Biochemist: The target is a rhodanese-like domain-containing protein from Halobacteriales: MVESMSVADLRARIEGGEPSQVVDVRRAWAYHEAHVPGAVNLPLPELPERVDEVDWEAEIVCVCPKGESSLRAARLLEAYEGVPDGATVYNLDDGLRAWDGPVESGADRTTASADGEDAPF

The starting minibinder is: GKFSYDEMYEIFEKAYDDLKNGGGDRRAAFEFMAAVMAALSRNNDDDDDSMSDEELKMWDLFEEFLKAIKELKKKA

Computed backbone of the complex, before any changes:
């Protein structure tokens, strides 16, 4: 069952050094502009074929701007056999629009020109 | 379009029925349905929260079959 995670809880985990697996389902250009630190970018249209790219662990958090597309991603992951049976799949219901924590910029593997000191969603 | 949704439904239904009758496994059924969705969704380009009605219907169908596949484990 998909659980809800608040912005405050996710921010505390990031700032506390507790790695949840954050999955950002926005398009690459939005991810490149600013994203939750450590997040992987799996745009929703690509996610069904790309679910095997990640070694899924105990806590997974899906994010998008409003919490709607990411909920679809979370439901997909909950049904995917590659996600461990004991794992919890969360949706950031308030969305990245409400994100007030730290951000990174650039592609998953490459640093791009930074322009997001705050969360510019 | 419209015929794409009906054909998608028939394709997913057949994959589900094959799995239900022991003709395949859940991973293979999931991978097949996922490949179909990915092929249909590759041209989604702008708004992350602005899917067309057709895209929403296809995602709804996909999710319903994923739930159905997951539930088959309980019937074994």
């Amino acid at each position: 069952m998909v659980e809800s995670m608040s912005v405050a809880d996710l921010r505390a985990r990031i700032e506390g050094g507790e790695p949840s697996q954050v999955v950002d389902v926005r398009r690459a250009w939005a991810y490149h502009e600013a994203h939750v630190p450590g997040a992987v970018n799996l745009p929703l249209p690509e996610l069904p074929e790309r679910v095997d790219e990640v070694d899924w662990e105990a806590e997974i958090v899906c994010v998008c701007p409003k919490g709607e597309s990411s909920l679809r991603a979370a439901r997909l992951l909950e049904a995917y056999e590659g996600v461990p049976d004991g794992a919890t799949v969360y949706n950031l219901d308030d969305g990245l629009r409400a994100w007030d924590g730290p951000v990174e910029s650039g592609a998953d593997r490459t640093t791009a020109s930074a322009d997001g000191e705050d969360a510019p969603f | 379009g419209k015929f794409s949704y009906d054909e998608m439904y028939e394709i997913f239904e057949k994959a589900y029925d094959d799995l239900k009758n022991g003709g395949g496994d859940r991973r293979a059924a999931f991978e097949f349905m996922a490949a179909v969705m990915a092929a249909l969704s590759r041209n989604n380009d702008d708004d992350d929260d602005s899917m067309s009605d057709e895209e929403l219907k296809m995602w709804d169908l996909f999710e319903e079959f994923l739930k159905a596949i997951k539930e088959l484990k309980k019937k074994a």

Structural biologist: All structures and binding outcomes here are computed predictions, not measurements.

Biochemist: The first trial makes the binder substitutions Asp47→Met/Asp49→Glu. Would discarding it mean missing a better binder?

Structural biologist: No, predicted binding falls sharply. Both loop aspartates start with glancing contacts, Asp47 with target Arg27 and Asp49 with target Pro65, Lys66 and Ser69. The variant cannot be placed reliably, and neither substitution can be blamed alone.

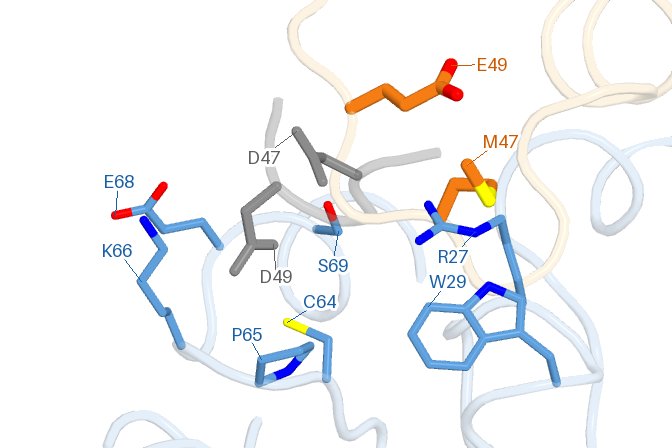
Asp47→Met/Asp49→Glu overlaid on the earlier pose near target Arg27, Trp29, Pro65 and Ser69, with old side chains gray, new ones orange and target residues blue. Each close-up shows one of several predicted models, with close polar atoms joined by dashes; some don't hold up in repeat predictions, and the text doesn't count them.

Biochemist: Up, down or flat: how does Arg27→Lys in the binder affect binding?

Structural biologist: Flat, by prediction. Either positive side chain in helix 2 just grazes target Glu81. Binder Arg42 loses its salt bridge to target Glu49, apparently at little cost.

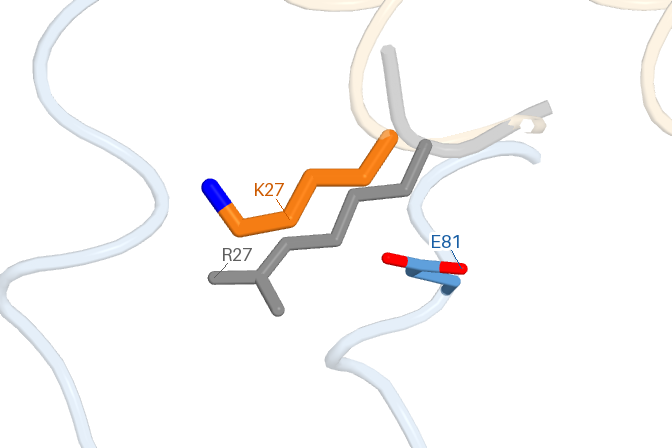
Binder Arg27→Lys beside target Glu81.

Biochemist: Is Asp45→Leu/Asp48→Val/Lys70→Gln an upgrade or a downgrade?

Structural biologist: A large predicted downgrade, with no dependable pose. Originally, the binder's loop brushes target Arg27 with Asp45 and rests Asp48 against target Pro65, while Lys70 in helix 3 hydrogen-bonds to the backbone of target Glu78. Greasy replacements may suit these loop positions poorly, but the effects are entangled.

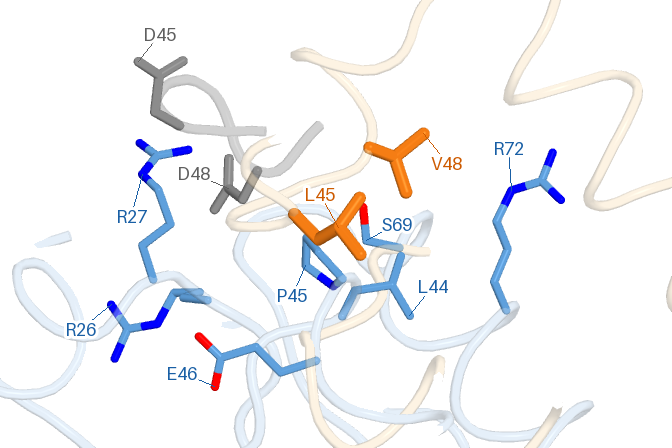
Asp45→Leu/Asp48→Val overlaid on the earlier pose near target Arg27, Pro45 and Ser69.

Biochemist: Judge Asp6→Glu: does binding drop?

Structural biologist: No, it is predicted to hold steady. This helix 1 position keeps its charge, and neither side chain has a lasting contact with the target.

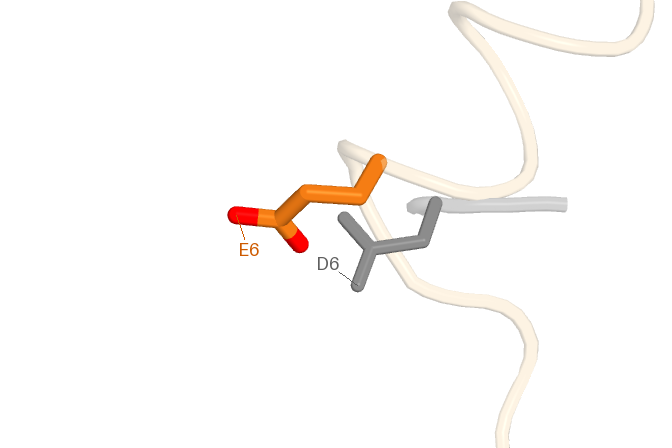
Asp6→Glu, with no target residue close enough to draw.

Biochemist: Does Asp45→Glu/Asp48→Leu/Lys70→Asp weaken or strengthen the association?

Structural biologist: It weakens the modelled association and leaves the placement uncertain. Position 45 stays acidic, but the residue that met target Pro65 again turns hydrophobic. Aspartate at 70 also cannot donate lysine's hydrogen bond to the target's Glu78 backbone. Either could matter.

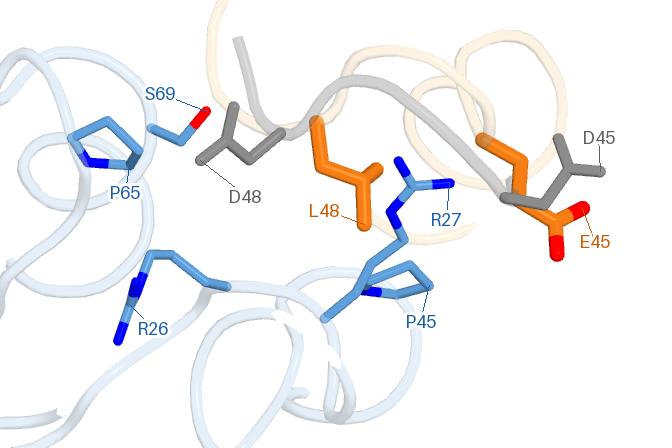
Asp45→Glu/Asp48→Leu near target Arg27, Pro65 and Ser69.

Biochemist: If I set aside binder Arg26→Gly/Phe30→His, do I miss an improvement?

Structural biologist: No, computed binding declines, and no trustworthy pose emerges. In helix 2, Arg26 forms a salt bridge with target Glu81, and Phe30 nestles against target Val51, Leu76 and Tyr80. Glycine removes the charge and can loosen a helix, while histidine is more polar, so both are plausible culprits.

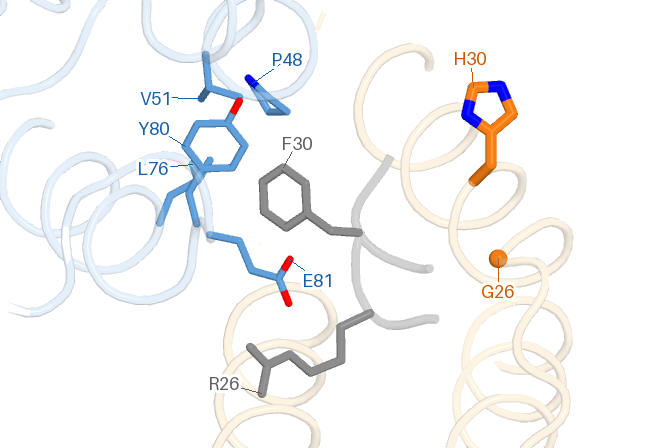
Arg26→Gly/Phe30→His overlaid on the earlier pose near target Val51, Leu76, Tyr80 and Glu81.

Biochemist: Up, down or flat for Ala38→Leu/Asp46→Asn/Leu56→Ile?

Structural biologist: The prediction is flat. Leucine, like alanine, leans from helix 2 onto target Glu49, and position 56 in helix 3 still skims target Arg72. Loop residue 46 loses its backbone hydrogen bond to target Arg27. Binder Met51 gains contact with target Arg72, while binder Met37 and Arg42 lose their interactions with target Pro48 and Glu49, respectively. These changes may offset one another.

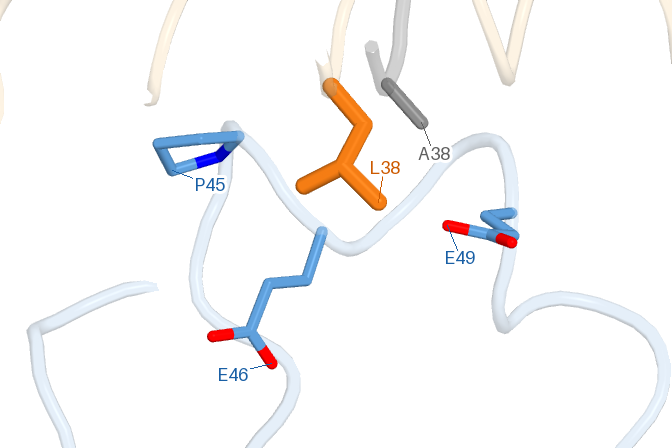
Ala38→Leu near target Pro45, Glu46 and Glu49.

Biochemist: Upgrade or downgrade: Ala34→Val/Asp48→Val/Lys73→Arg?

Structural biologist: A steep computed downgrade, without a reliable placement. Ala34 in helix 2 sits against target Pro48, where valine might crowd it, whereas Lys73 in helix 3 has no persistent contact. A hydrophobic replacement for Asp48 again accompanies a loss, though never in isolation. The starting design remains the current lead.

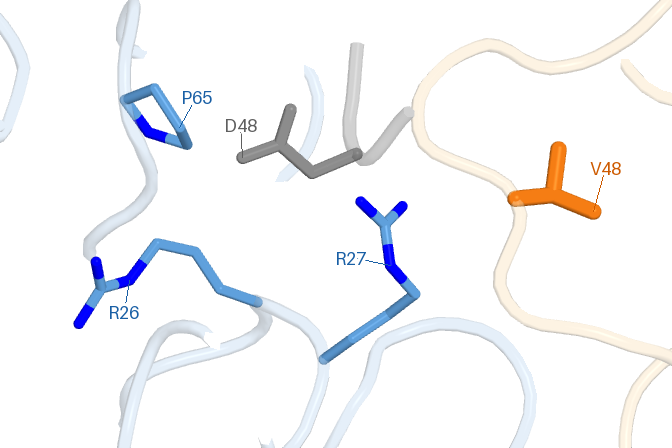
Asp48→Val overlaid on the earlier pose near target Arg26, Arg27 and Pro65.

Biochemist: Judge binder Arg27→Lys/Ala38→Arg/Leu56→Ala: does binding drop?

Structural biologist: No, predicted binding climbs, and all three enter the current lead. Positions 27 and 56 still only graze target Glu81 and Arg72, respectively. Arg38 keeps alanine's contact with target Glu49, and its positive charge may suit that acidic neighbor, though its contribution is not isolated. Binder Ala34 now also meets Glu49, binder Met51 reaches Arg72, and binder Arg42 gives up its salt bridge.

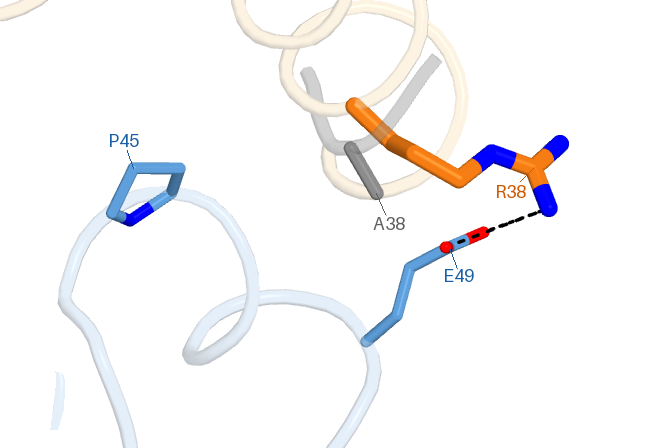
Ala38→Arg near target Pro45 and Glu49.

Biochemist: Does Met51→Asn weaken or strengthen the association?

Structural biologist: It greatly weakens the predicted association. In the current lead, this loop methionine lies against target Arg72; with asparagine, the pose is unresolved. A short polar group probably cannot replace methionine's nonpolar packing.

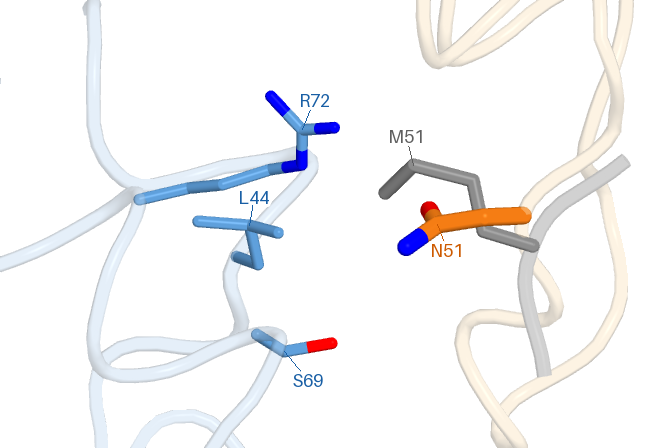
Met51→Asn overlaid on the earlier pose near target Leu44, Ser69 and Arg72.

Biochemist: Would leaving out Arg38→Asn/Met51→Ile cost me a better binder?

Structural biologist: No, binding is expected to decline. Isoleucine keeps the contact with target Arg72, but Asn38 no longer reaches target Glu49. Binder Ser41 also leaves target Pro45, while binder Met33 picks up target Pro48. Lost reach at 38 is a plausible cause, although isoleucine's branching could contribute.

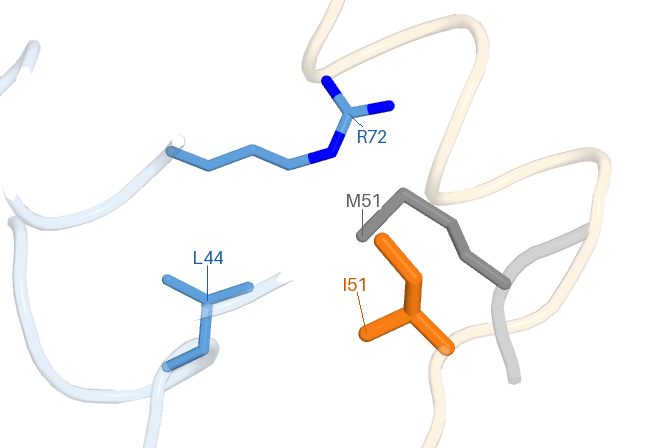
Met51→Ile near target Leu44 and Arg72.

Biochemist: Up, down or flat with Asp48→Gln/Asp60→Asn/Phe62→Ser?

Structural biologist: Down in the prediction, and the binder sits differently. In the current lead, Asp48 only brushes target Ser69, but helix 3 pairs Asp60 with target Arg72 in a salt bridge and sets Phe62 against target Pro48 and Leu76. None of the replacements holds a contact. Losing the charge and the aromatic ring probably undermines that helix's grip.

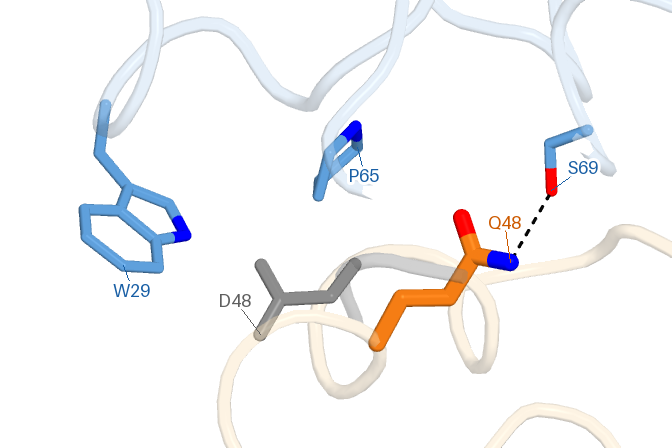
Asp48→Gln near target Trp29, Pro65 and Ser69.

Biochemist: Is Met51→Leu an upgrade or a downgrade?

Structural biologist: Neither; it is a predicted sideways move, so methionine stays. Leucine settles against target Leu44 instead of Arg72, and binder Arg26 loses its packing against target Glu81. Compared with asparagine, this suggests that position 51 needs hydrophobic bulk more than methionine specifically.

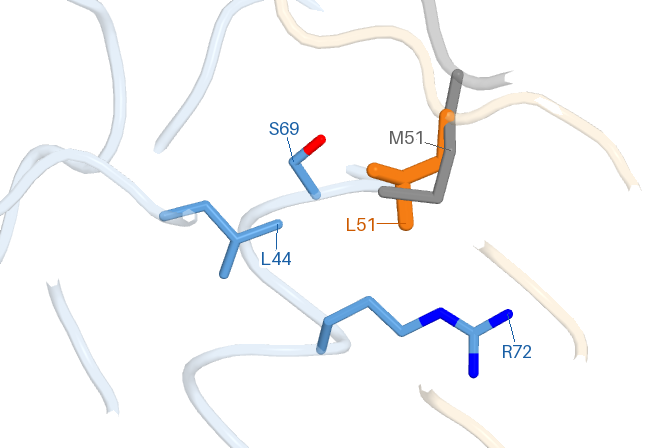
Met51→Leu near target Leu44, Ser69 and Arg72.

Biochemist: Judge Phe32→Leu: does binding drop?

Structural biologist: No, computed binding rises, and Leu32 joins the current lead. Neither residue at this helix 2 position consistently touches the target, so the contacts do not explain the gain.

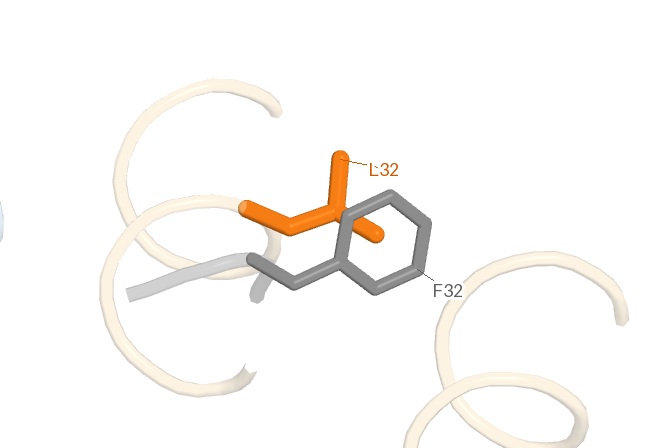
Phe32→Leu, with no target residue close enough to draw.

Biochemist: Does Asp47→Met/Ala76→Gln weaken or strengthen the association?

Structural biologist: It strengthens the modelled association, and both pass into the current lead. Asp47 only skims target Pro65, whereas Met47 lies against target Trp29, an aromatic partner suited to methionine. Binder Asn44 adds a backbone hydrogen bond to target Arg27. The binder's terminal residue 76 has no lasting contact either way, making Met47 the likelier, though unproven, contributor. That casts suspicion on Asp49→Glu in the first trial, although the surrounding sequence differs.

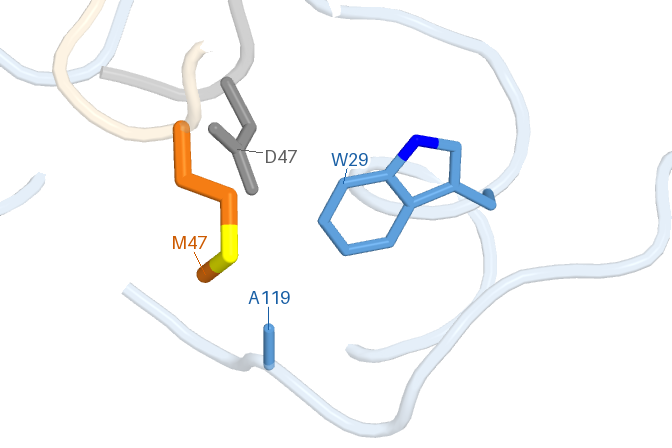
Asp47→Met near target Trp29 and Ala119.

Biochemist: Would passing over Met37→Phe mean missing a better binder?

Structural biologist: No, predicted binding is far worse. Met37 in helix 2 meets target Pro48, and phenylalanine additionally reaches target Leu44, Arg72, Ala73 and Leu76. But the binder shifts. Despite gains such as a salt bridge from its Arg38 to target Glu49, its Ala34, Arg38 and Asp49 lose packing against target Glu49, Glu46 and Pro65, respectively. The rigid ring may pry the surrounding interface out of position.

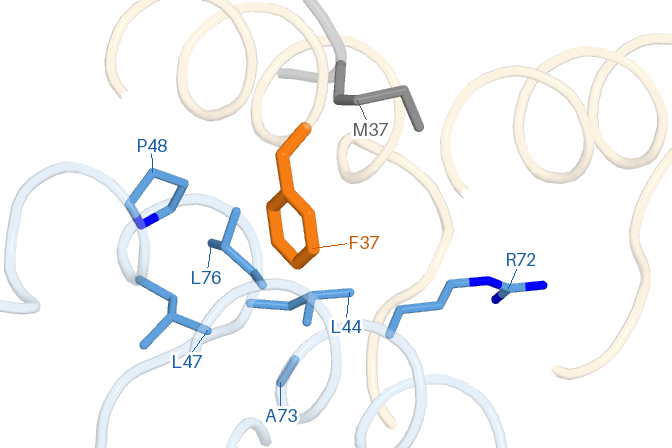
Met37→Phe near target Leu44, Pro48, Arg72, Ala73 and Leu76, with the old binder overlaid on the new pose.

Biochemist: Which design comes out best overall?

Structural biologist: The one carrying Arg27→Lys/Phe32→Leu/Ala38→Arg/Asp47→Met/Leu56→Ala/Ala76→Gln. It is predicted to bind far better than the start, with a confidently modelled interface. Its sequence is: GKFSYDEMYEIFEKAYDDLKNGGGDRKAAFELMAAVMRALSRNNDDMDDSMSDEEAKMWDLFEEFLKAIKELKKKQ

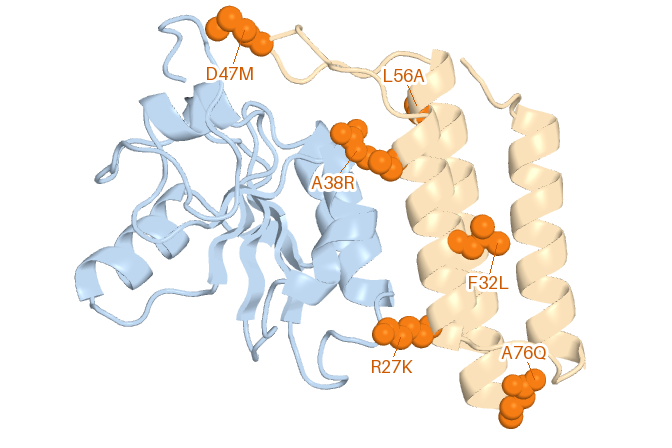
The whole final complex, with the target pale blue, the binder pale orange and side chains that differ from the start as orange spheres.

Biochemist: What does this target want from a binder?

Structural biologist: The predictions favor a hydrophobic center bordered by complementary charges. Binder Phe30, Ala34, Met37, Trp59, Phe62 and Leu66 cover the target patch around Leu44, Pro48 and Leu76. Around it, binder Arg26 pairs with target Glu81, binder Arg38 lies against target Glu46 and Glu49, and binder Lys70 hydrogen-bonds to the target's Glu78 backbone. The binder's acidic Asp60 and Glu63 engage target Arg72, with Glu63 also reaching target Arg75.

In the binder's loop, they favor methionine at 47 against target Trp29 and methionine or leucine at 51, among retained aspartates. Asp45 forms a salt bridge with target Arg27, Asp48 a backbone hydrogen bond with target Lys66, and Asp49 hydrogen bonds with target Glu68 and Ser69.

They argue most clearly against phenylalanine at 37 and asparagine at 51. With less certainty, because those substitutions come in combinations, they also disfavor hydrophobic residues at 48, glutamate at 49, and stripping away the interface's aromatic rings and neighboring charges.